Biochemist: A tyrosine stands among charged residues on a helix of our target, 50S ribosomal protein L7 from Bacillota. How does the nanobody meet it?

Target: MNKQIANLLGLCQRAGKLLTGDALVKNTIKKDKALLVLLATDASERTKKEFYRMAQVNEITVYEIGTKVDFGWAVGKSQRAAVVVTDENFSRGIIELIERGEA

Starting nanobody: QVQLVESGGGLVQAGGSLRLSCAASRSNKSIRYIGWYRQAPGKQRELVADIFYNGIAIYADSVKGRFTIARDNAKNTAYLQMNSLKPEDTAVYYCNAIAVTIKAEFLWGQGTQVTVSS

Folding the sequences together gives this model.
Amino acid sequence: MNKQIANLLGLCQRAGKLLTGDALVKNTIKKDKALLVLLATDASERTKKEFYRMAQVNEITVYEIGTKVDFGWAVGKSQRAAVVVTDENFSRGIIELIERGEA
Amino acid sequence: QVQLVESGGGLVQAGGSLRLSCAASRSNKSIRYIGWYRQAPGKQRELVADIFYNGIAIYADSVKGRFTIARDNAKNTAYLQMNSLKPEDTAVYYCNAIAVTIKAEFLWGQGTQVTVSS
């Protein structure tokens, strides 16, 4: 995971705008509070499919980046298959870093 | 932009069969999942069948043993063979695909009416 993305995730979490944990993430997606889902590349196909389908129904942007370990390190917790961002400015900033890293 | 081109559907007698097709425009190896949802009047849209790039398929309990989904990755096309059709299978069937490189793109077809008469 790009260090700038990891740092921004850490800031997002400290600001109370990043949610982790499968149940909480799924609930946030269902209540239409999620603006961006980040999904670990090494999450199981069953887990990925579940998050993709939920995000699709709720029209939420999804990027597949990093690993479960990367997400855990970025937020100072154990491994995470997915994280959700609930803030527009953080979501935009994270997306810009992801897309810039491709160039 | 990837587009879904649907075909098949129509009116059929109970016990009959139909085959739906869904082709994603342009060759795109990032079509990770493709399948069908259906929606009957007054009901919520529900998953019917879904197939992953590697051929693993998932079916709703209500269609297991009667419907078969397959995909041709060279043509970016999925096929839903619907056998032993029942009046409760009457619905609009929507092709759905998820294309992923690093960003997920969610694609829906316009829908195809399937009507099963008793």
């Amino acid at each position: 995971m790009n260090k700038q993305i990891a740092n921004l995730l850490g800031l997002c979490q400290r600001a109370g705008k990043l949610l982790t944990g499968d149940a909480l993430v799924k609930n946030t997606i269902k209540k239409d509070k999620a603006l961006l889902v980040l999904l670990a590349t090494d999450a199981s196909e069953r887990t990925k499919k579940e998050f993709y389908r939920m995000a699709q129904v709720n029209e939420i942007t999804v990027y597949e980046i990093g690993t479960k370990v990367d997400f855990g390190w970025a937020v100072g917790k154990s491994q995470r298959a997915a994280v959700v961002v609930t803030d527009e400015n953080f979501s935009r900033g994270i997306i810009e870093l992801i897309e810039r890293g491709e160039a | 932009q990837v587009q879904l081109v649907e075909s098949g559907g129509g009116l059929v007698q109970a016990g009959g069969s139909l085959r739906l097709s869904c082709a994603a425009s342009r060759s795109n190896k990032s079509i990770r999942y493709i399948g069908w949802y259906r929606q009957a009047p007054g009901k919520q849209r529900e998953l019917v069948a879904d197939i992953f790039y590697n051929g693993i398929a998932i079916y709703a309990d209500s269609v297991k043993g009667r419907f078969t989904i397959a995909r041709d990755n060279a043509k970016n096309t999925a096929y839903l063979q619907m056998n032993s059709l029942k009046p409760e299978d009457t619905a609009v069937y929507y092709c759905n695909a998820i294309a992923v490189t690093i960003k997920a793109e969610f694609l829906w077809g316009q829908g195809t009416q399937v009507t099963v008469s008793s």

Structural biologist: The binder's Tyr33 in CDR1 and Ile98, Val100 and Ala104 in CDR3 gather around that residue, target Tyr52. CDR2 faces the helix's charges, while CDR3 also pairs its backbone with a target strand at Val62 and Glu64. Numbering is sequential along each chain, with no antibody scheme. The structures are computed, and every effect on binding is judged from a prediction model's assessment of the interface, not measured.

Biochemist: What does the binder substitution Val100→Met do?

Structural biologist: Predicted affinity is lower, so the starting design remains the incumbent, our best so far. Valine rests against target Tyr52 and Glu64, whereas methionine leaves the binder without a reliable placement. The longer side chain may not fit there.

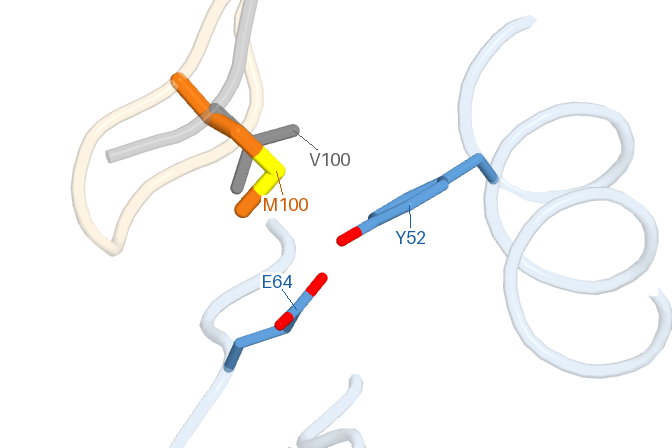
Val100→Met, with the old side chain in gray, the new in orange, and target Tyr52 and Glu64 in blue. Here and below, any dashes link polar atoms that lie close in one sampled model; the text follows the consensus of the predictions, so the two can differ.

Biochemist: And Ala57→Thr, in CDR2?

Structural biologist: Predicted affinity is about the same. Neither residue keeps in contact with the target, so the added hydroxyl and methyl presumably have little to act on. Alanine stays.

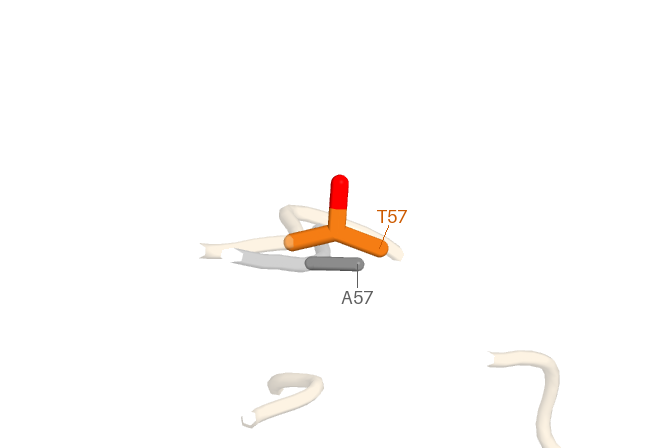
Ala57→Thr, with no target residue near enough to draw.

Biochemist: What about Leu107→Asn, in CDR3?

Structural biologist: It leaves predicted affinity essentially unchanged and is not kept. Hydrophobic leucine and polar asparagine both lack a steady partner on the target.

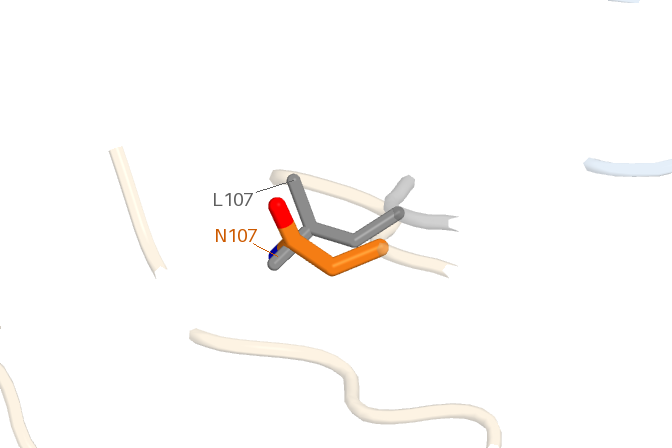
Leu107→Asn, with no target residue within drawing distance.

Biochemist: How does the CDR3 pair Lys103→His/Phe106→Ile fare?

Structural biologist: Predicted affinity is far lower. In the incumbent, Lys103 lies along target Tyr63, and Phe106 covers target Ala55 and Gln56. The variant has no dependable docked arrangement, and this round cannot divide the blame.

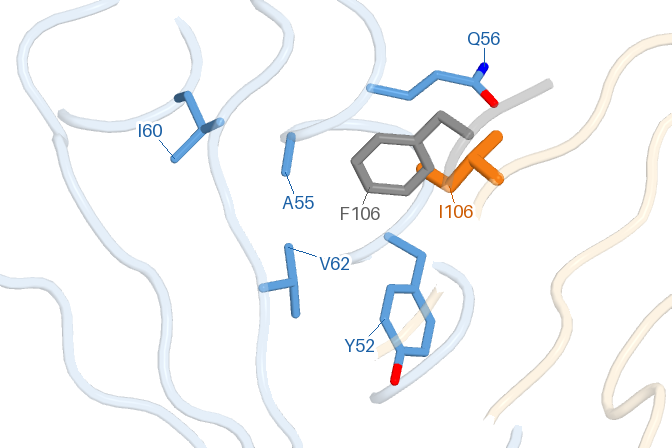
Phe106→Ile among target Tyr52, Ala55, Gln56 and Val62.

Biochemist: And Phe106→Asn on its own?

Structural biologist: That gives much lower predicted affinity, with no convincing model of the complex. A small polar amide probably cannot replace the broad hydrophobic ring against target Ala55 and Gln56. Here the loss belongs to one position.

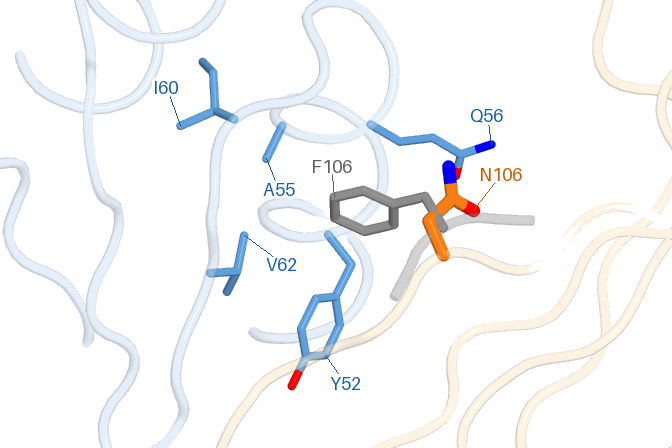
Phe106→Asn beside target Tyr52, Ala55 and Gln56.

Biochemist: What happens with Tyr33→Lys/Phe106→Glu?

Structural biologist: Again predicted affinity is far lower, and the binder's position is uncertain. Tyr33 hydrogen-bonds to target Glu45 and leans on target Lys49 and Tyr52. Lysine might be repelled by that Lys49, while glutamate puts a charge where the Phe106 ring sits. Either could contribute.

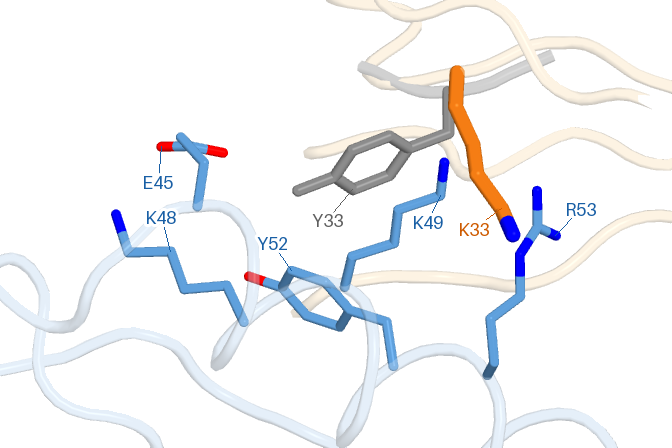
Tyr33→Lys, laid onto the incumbent's pose, with target Glu45, Lys49 and Tyr52.

Biochemist: What of Lys103→Trp/Phe106→Asn?

Structural biologist: Much lower predicted affinity, without a trustworthy pose. The original residues touch target Tyr63, Ala55 and Gln56. Asn106 already causes a large loss alone, so we learn only that tryptophan does not rescue it.

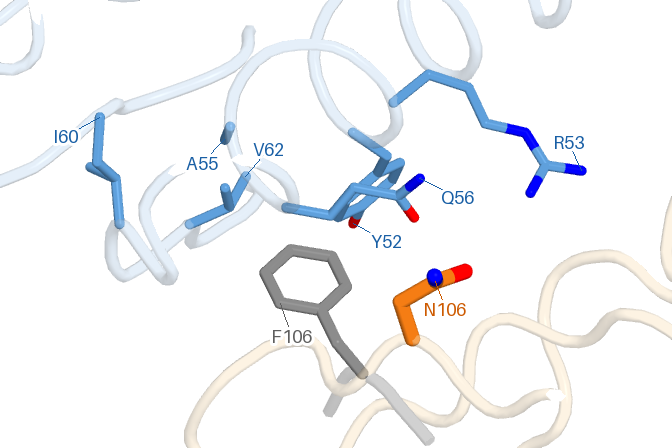
Phe106→Asn near target Tyr52, Arg53, Ala55 and Gln56.

Biochemist: Back in CDR2, what does Ile58→Ser do?

Structural biologist: Predicted affinity holds about level. Isoleucine's packing against target Lys49 gives way to hydrogen bonds from serine to target Lys49 and Arg53. Meanwhile, binder Phe52 takes over from Tyr33 in touching target Tyr52. The gains and losses may cancel, and the incumbent stands.

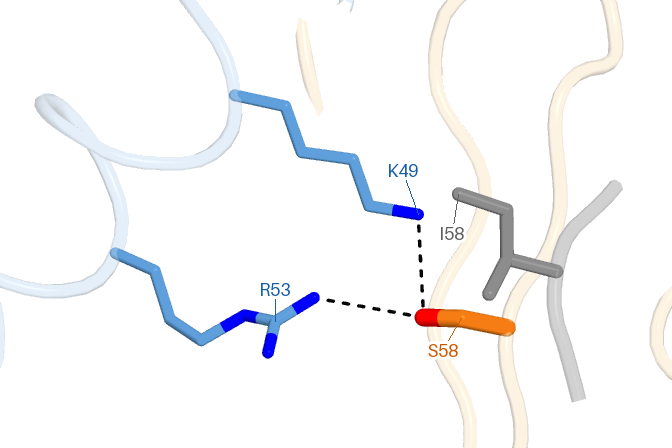
Ile58→Ser facing target Lys49 and Arg53.

Biochemist: And Ile98→Thr/Phe106→Asn?

Structural biologist: Predicted affinity ends up far lower. Binder Ile98 normally nestles against target Tyr52 and Arg53, but this variant cannot be placed reliably. Because Asn106 is present too, threonine's own effect is unknown.

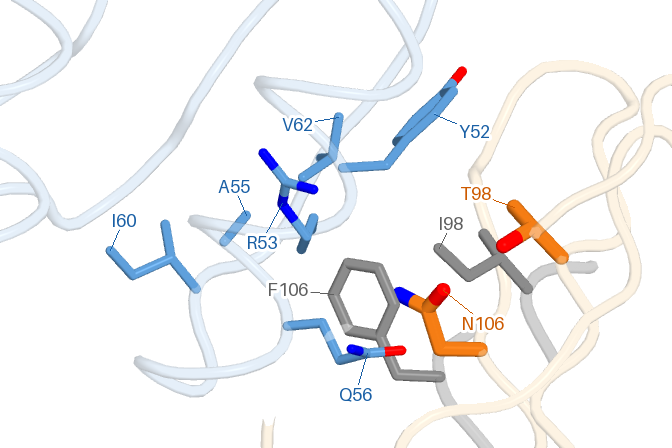
Ile98→Thr/Phe106→Asn with target Tyr52, Arg53, Ala55 and Gln56.

Biochemist: How about Ala104→Val/Leu107→Ser?

Structural biologist: Predicted affinity is higher, and both enter the incumbent. Val104 keeps alanine's backbone hydrogen bond to target Val62 and its packing against target Tyr52 and Val62, and also reaches target Glu64. Ser107 only grazes target Gln56, and binder Val100 loses touch with target Tyr52. Fuller packing between helix and strand is a plausible reason, though neither substitution is isolated.

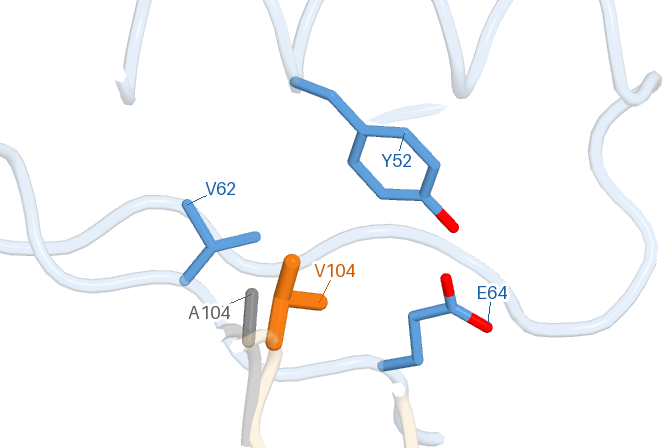
Ala104→Val among target Tyr52, Val62 and Glu64.

Biochemist: On that background, what does Ile58→Glu give?

Structural biologist: Higher predicted affinity, so it is carried forward. By now Ile58 has no steady target contact, whereas glutamate forms salt bridges with target Lys49 and Arg53. Binder Asp50 also regains a bridge to that arginine. A negative charge seems to suit this basic patch, although the neutral serine comparison comes from an earlier background.

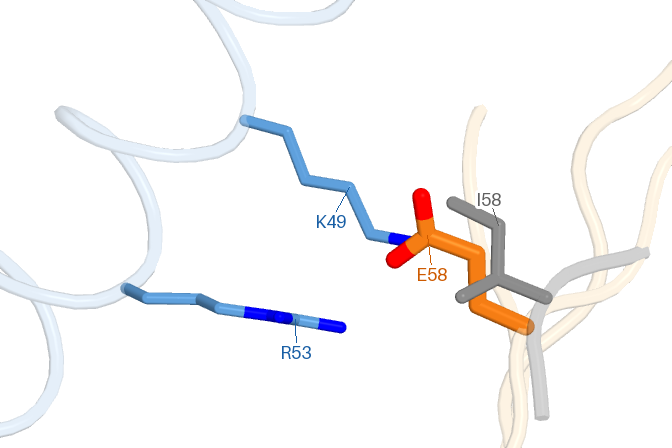
Ile58→Glu facing target Lys49 and Arg53.

Biochemist: What comes of Tyr33→Arg/Phe52→Trp, across CDR1 and CDR2?

Structural biologist: Predicted affinity is far lower. Arg33 gives up tyrosine's contacts with target Glu45, Lys49 and Tyr52 and sits near target Arg53, positive against positive. Trp52 lies on target Lys49 and Tyr52, where phenylalanine meets target Glu45, and binder Trp108 loses contact with target Gln56. Repulsion and lost packing could both matter.

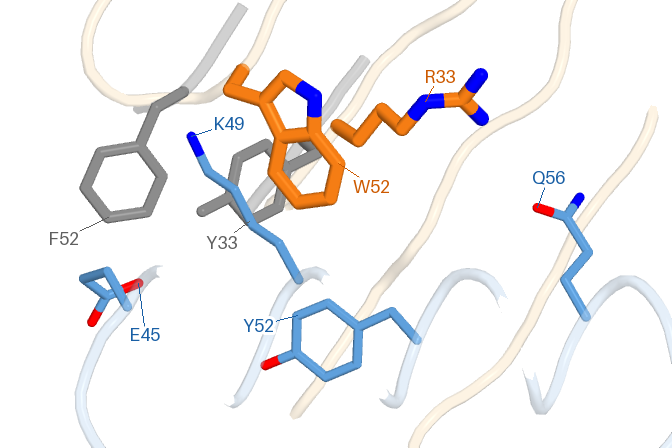
Tyr33→Arg/Phe52→Trp with target Glu45, Lys49, Tyr52 and Gln56.

Biochemist: And Ile98→Glu/Val100→Ile?

Structural biologist: The pair makes predicted affinity much lower, and no clear binding mode emerges. In the incumbent, binder Ile98 touches target Tyr52 and Val100 touches target Glu64. Burying a carboxylate may be costly, or the larger residue at 100 may crowd its neighbors, as methionine perhaps does.

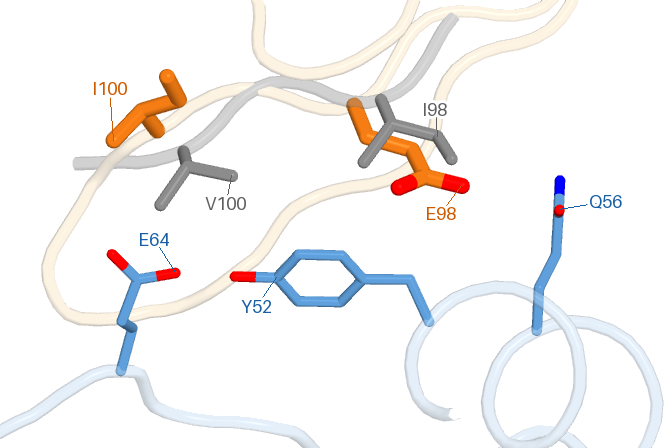
Ile98→Glu/Val100→Ile near target Tyr52, Gln56 and Glu64.

Biochemist: What does Ile102→Gly do in CDR3?

Structural biologist: There is no appreciable change in predicted affinity. Glycine loses the packing against target Tyr63 and Glu102 but keeps the backbone hydrogen bond with target Glu64. That suggests the main chain matters more here than the side chain. Isoleucine stays.

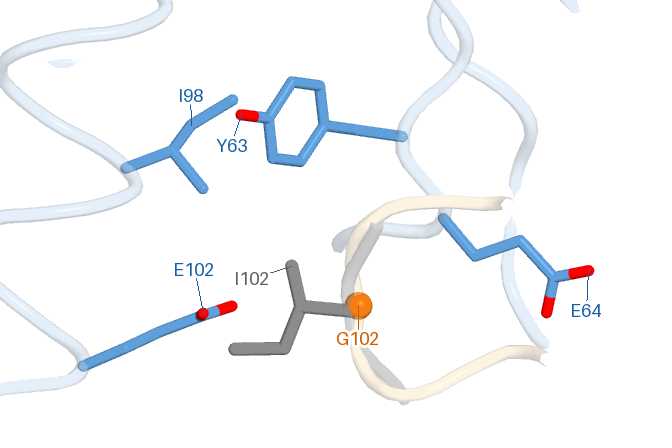
Ile102→Gly beside target Tyr63, Glu64 and Glu102.

Biochemist: How does Arg32→Tyr/Phe106→Tyr compare?

Structural biologist: Its predicted affinity is far lower, with the docking unresolved. The incumbent's Arg32, in CDR1, forms a salt bridge with target Glu64 and both hydrogen-bonds to and rests on target Tyr52. Phe106 now fits among target Tyr52, Ala55, Gln56 and Val62. Losing the bridge or forcing a hydroxyl into that space could explain the result.

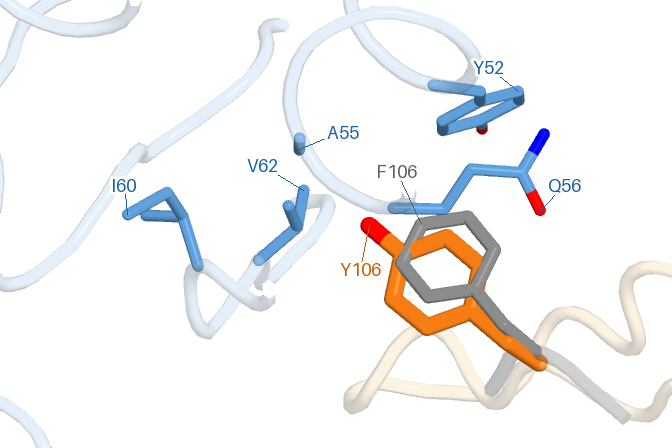
Phe106→Tyr among target Tyr52, Ala55, Gln56 and Val62.

Biochemist: And Asp50→Lys/Phe106→Leu?

Structural biologist: Predicted affinity is much lower, and the model settles on no credible complex. Asp50, in CDR2, pairs with target Lys49 and Arg53, so reversing its charge probably creates repulsion. Leucine also removes the ring at 106, and the effects cannot be separated.

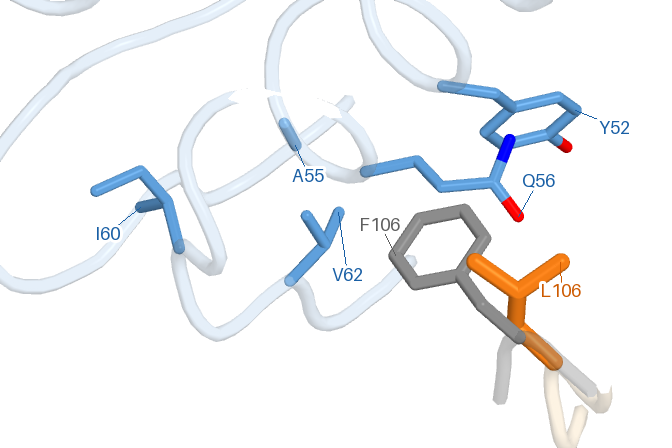
Phe106→Leu, laid onto the incumbent's pose, with target Tyr52, Ala55 and Gln56.

Biochemist: What about Ile98→Leu/Lys103→Arg?

Structural biologist: Predicted affinity is far lower, conservative as both are. Leu98 still meets target Tyr52, and Arg103 still meets target Tyr63. Binder Arg32 stops packing against target Tyr52, but the contacts do not really explain so large a loss.

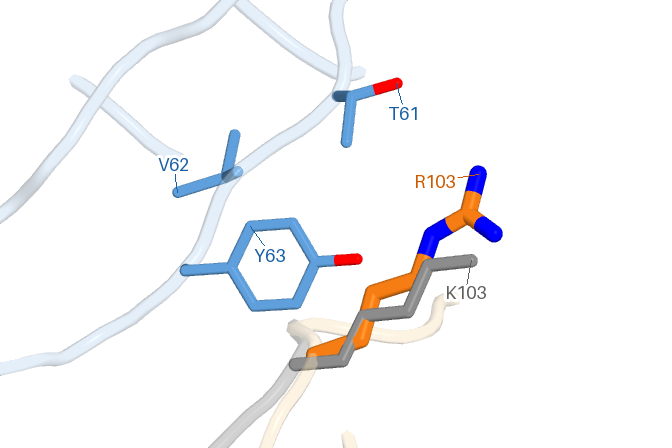
Lys103→Arg alongside target Thr61, Val62 and Tyr63.

Biochemist: And Phe106→Thr alone?

Structural biologist: Much lower predicted affinity. Threonine merely brushes target Gln56, giving up the ring's packing there and on target Tyr52, Ala55 and Val62. Other contacts shift: binder Tyr33 loses its hydrogen bond to target Glu45 and, with framework Tyr37, engages target Gln56, which binder Trp108 leaves. The ring may help hold the whole interface in register.

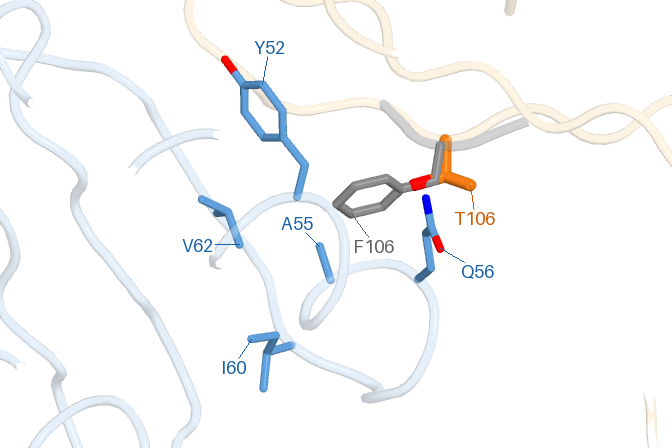
Phe106→Thr near target Tyr52, Ala55, Gln56 and Val62.

Biochemist: What does Tyr33→Trp/Phe52→His give?

Structural biologist: Predicted affinity is higher, and both are kept. Trp33 lacks tyrosine's hydrogen bond but spreads across target Glu45, Lys48, Lys49 and Tyr52. His52 retains phenylalanine's packing against target Glu45 and adds a hydrogen bond to it, while binder Arg32 lets go of target Tyr52. The pair may share the work, with indole supplying surface and histidine the polar partner, but neither can be credited alone.

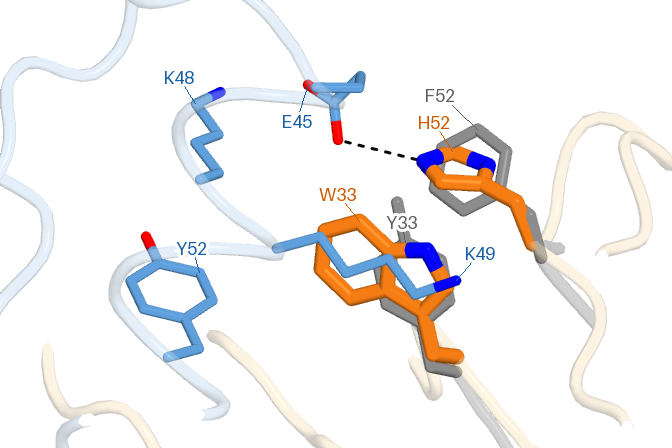
Tyr33→Trp/Phe52→His with target Glu45, Lys48, Lys49 and Tyr52.

Biochemist: Which design comes out best overall?

Structural biologist: The one carrying Tyr33→Trp/Phe52→His/Ile58→Glu/Ala104→Val/Leu107→Ser. Its predicted affinity is far higher than the starting design's, and its interface is modelled with confidence.

Final nanobody: QVQLVESGGGLVQAGGSLRLSCAASRSNKSIRWIGWYRQAPGKQRELVADIHYNGIAEYADSVKGRFTIARDNAKNTAYLQMNSLKPEDTAVYYCNAIAVTIKVEFSWGQGTQVTVSS

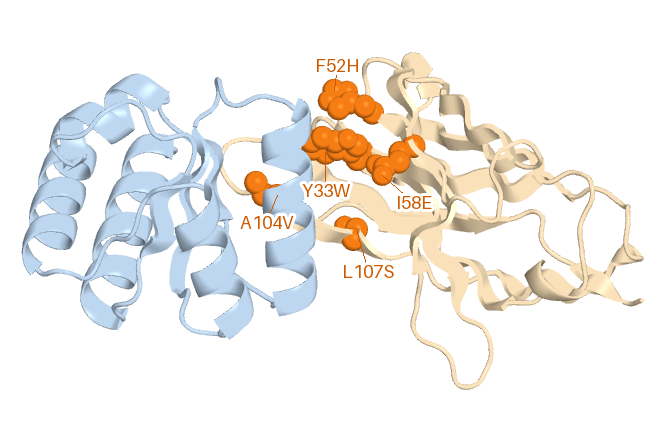
The whole final complex, with the target pale blue, the binder pale orange and side chains that differ from the start as orange spheres.

Biochemist: So what does this target want from a binder?

Structural biologist: The predictions favor hydrophobic cover around target Tyr52: an aromatic at binder position 33, isoleucine at 98, valine at 104 and, most clearly, phenylalanine at 106. Every variant replacing that phenylalanine fares far worse, though only asparagine and threonine are tested alone. Support for Val104 comes together with Ser107, and for Trp33 together with His52, which hydrogen-bonds to target Glu45.

They also favor complementary charges. In the final model, binder Asp50 pairs with target Lys49 and Arg53, Glu58 with target Lys49, and Arg32 with target Glu64. Along the target strand, they favor backbone hydrogen bonds from binder positions 102 and 104, with compact valine at 100. Binder positions 57, 102 and 107 tolerate the side chains tried.

The predictions argue against small polar residues at binder position 106 and methionine at 100. Less certainly, since the evidence comes from paired substitutions, they also disfavor positive charge at 33 or 50, facing the basic helix, and an acid at 98, beside the target's central tyrosine.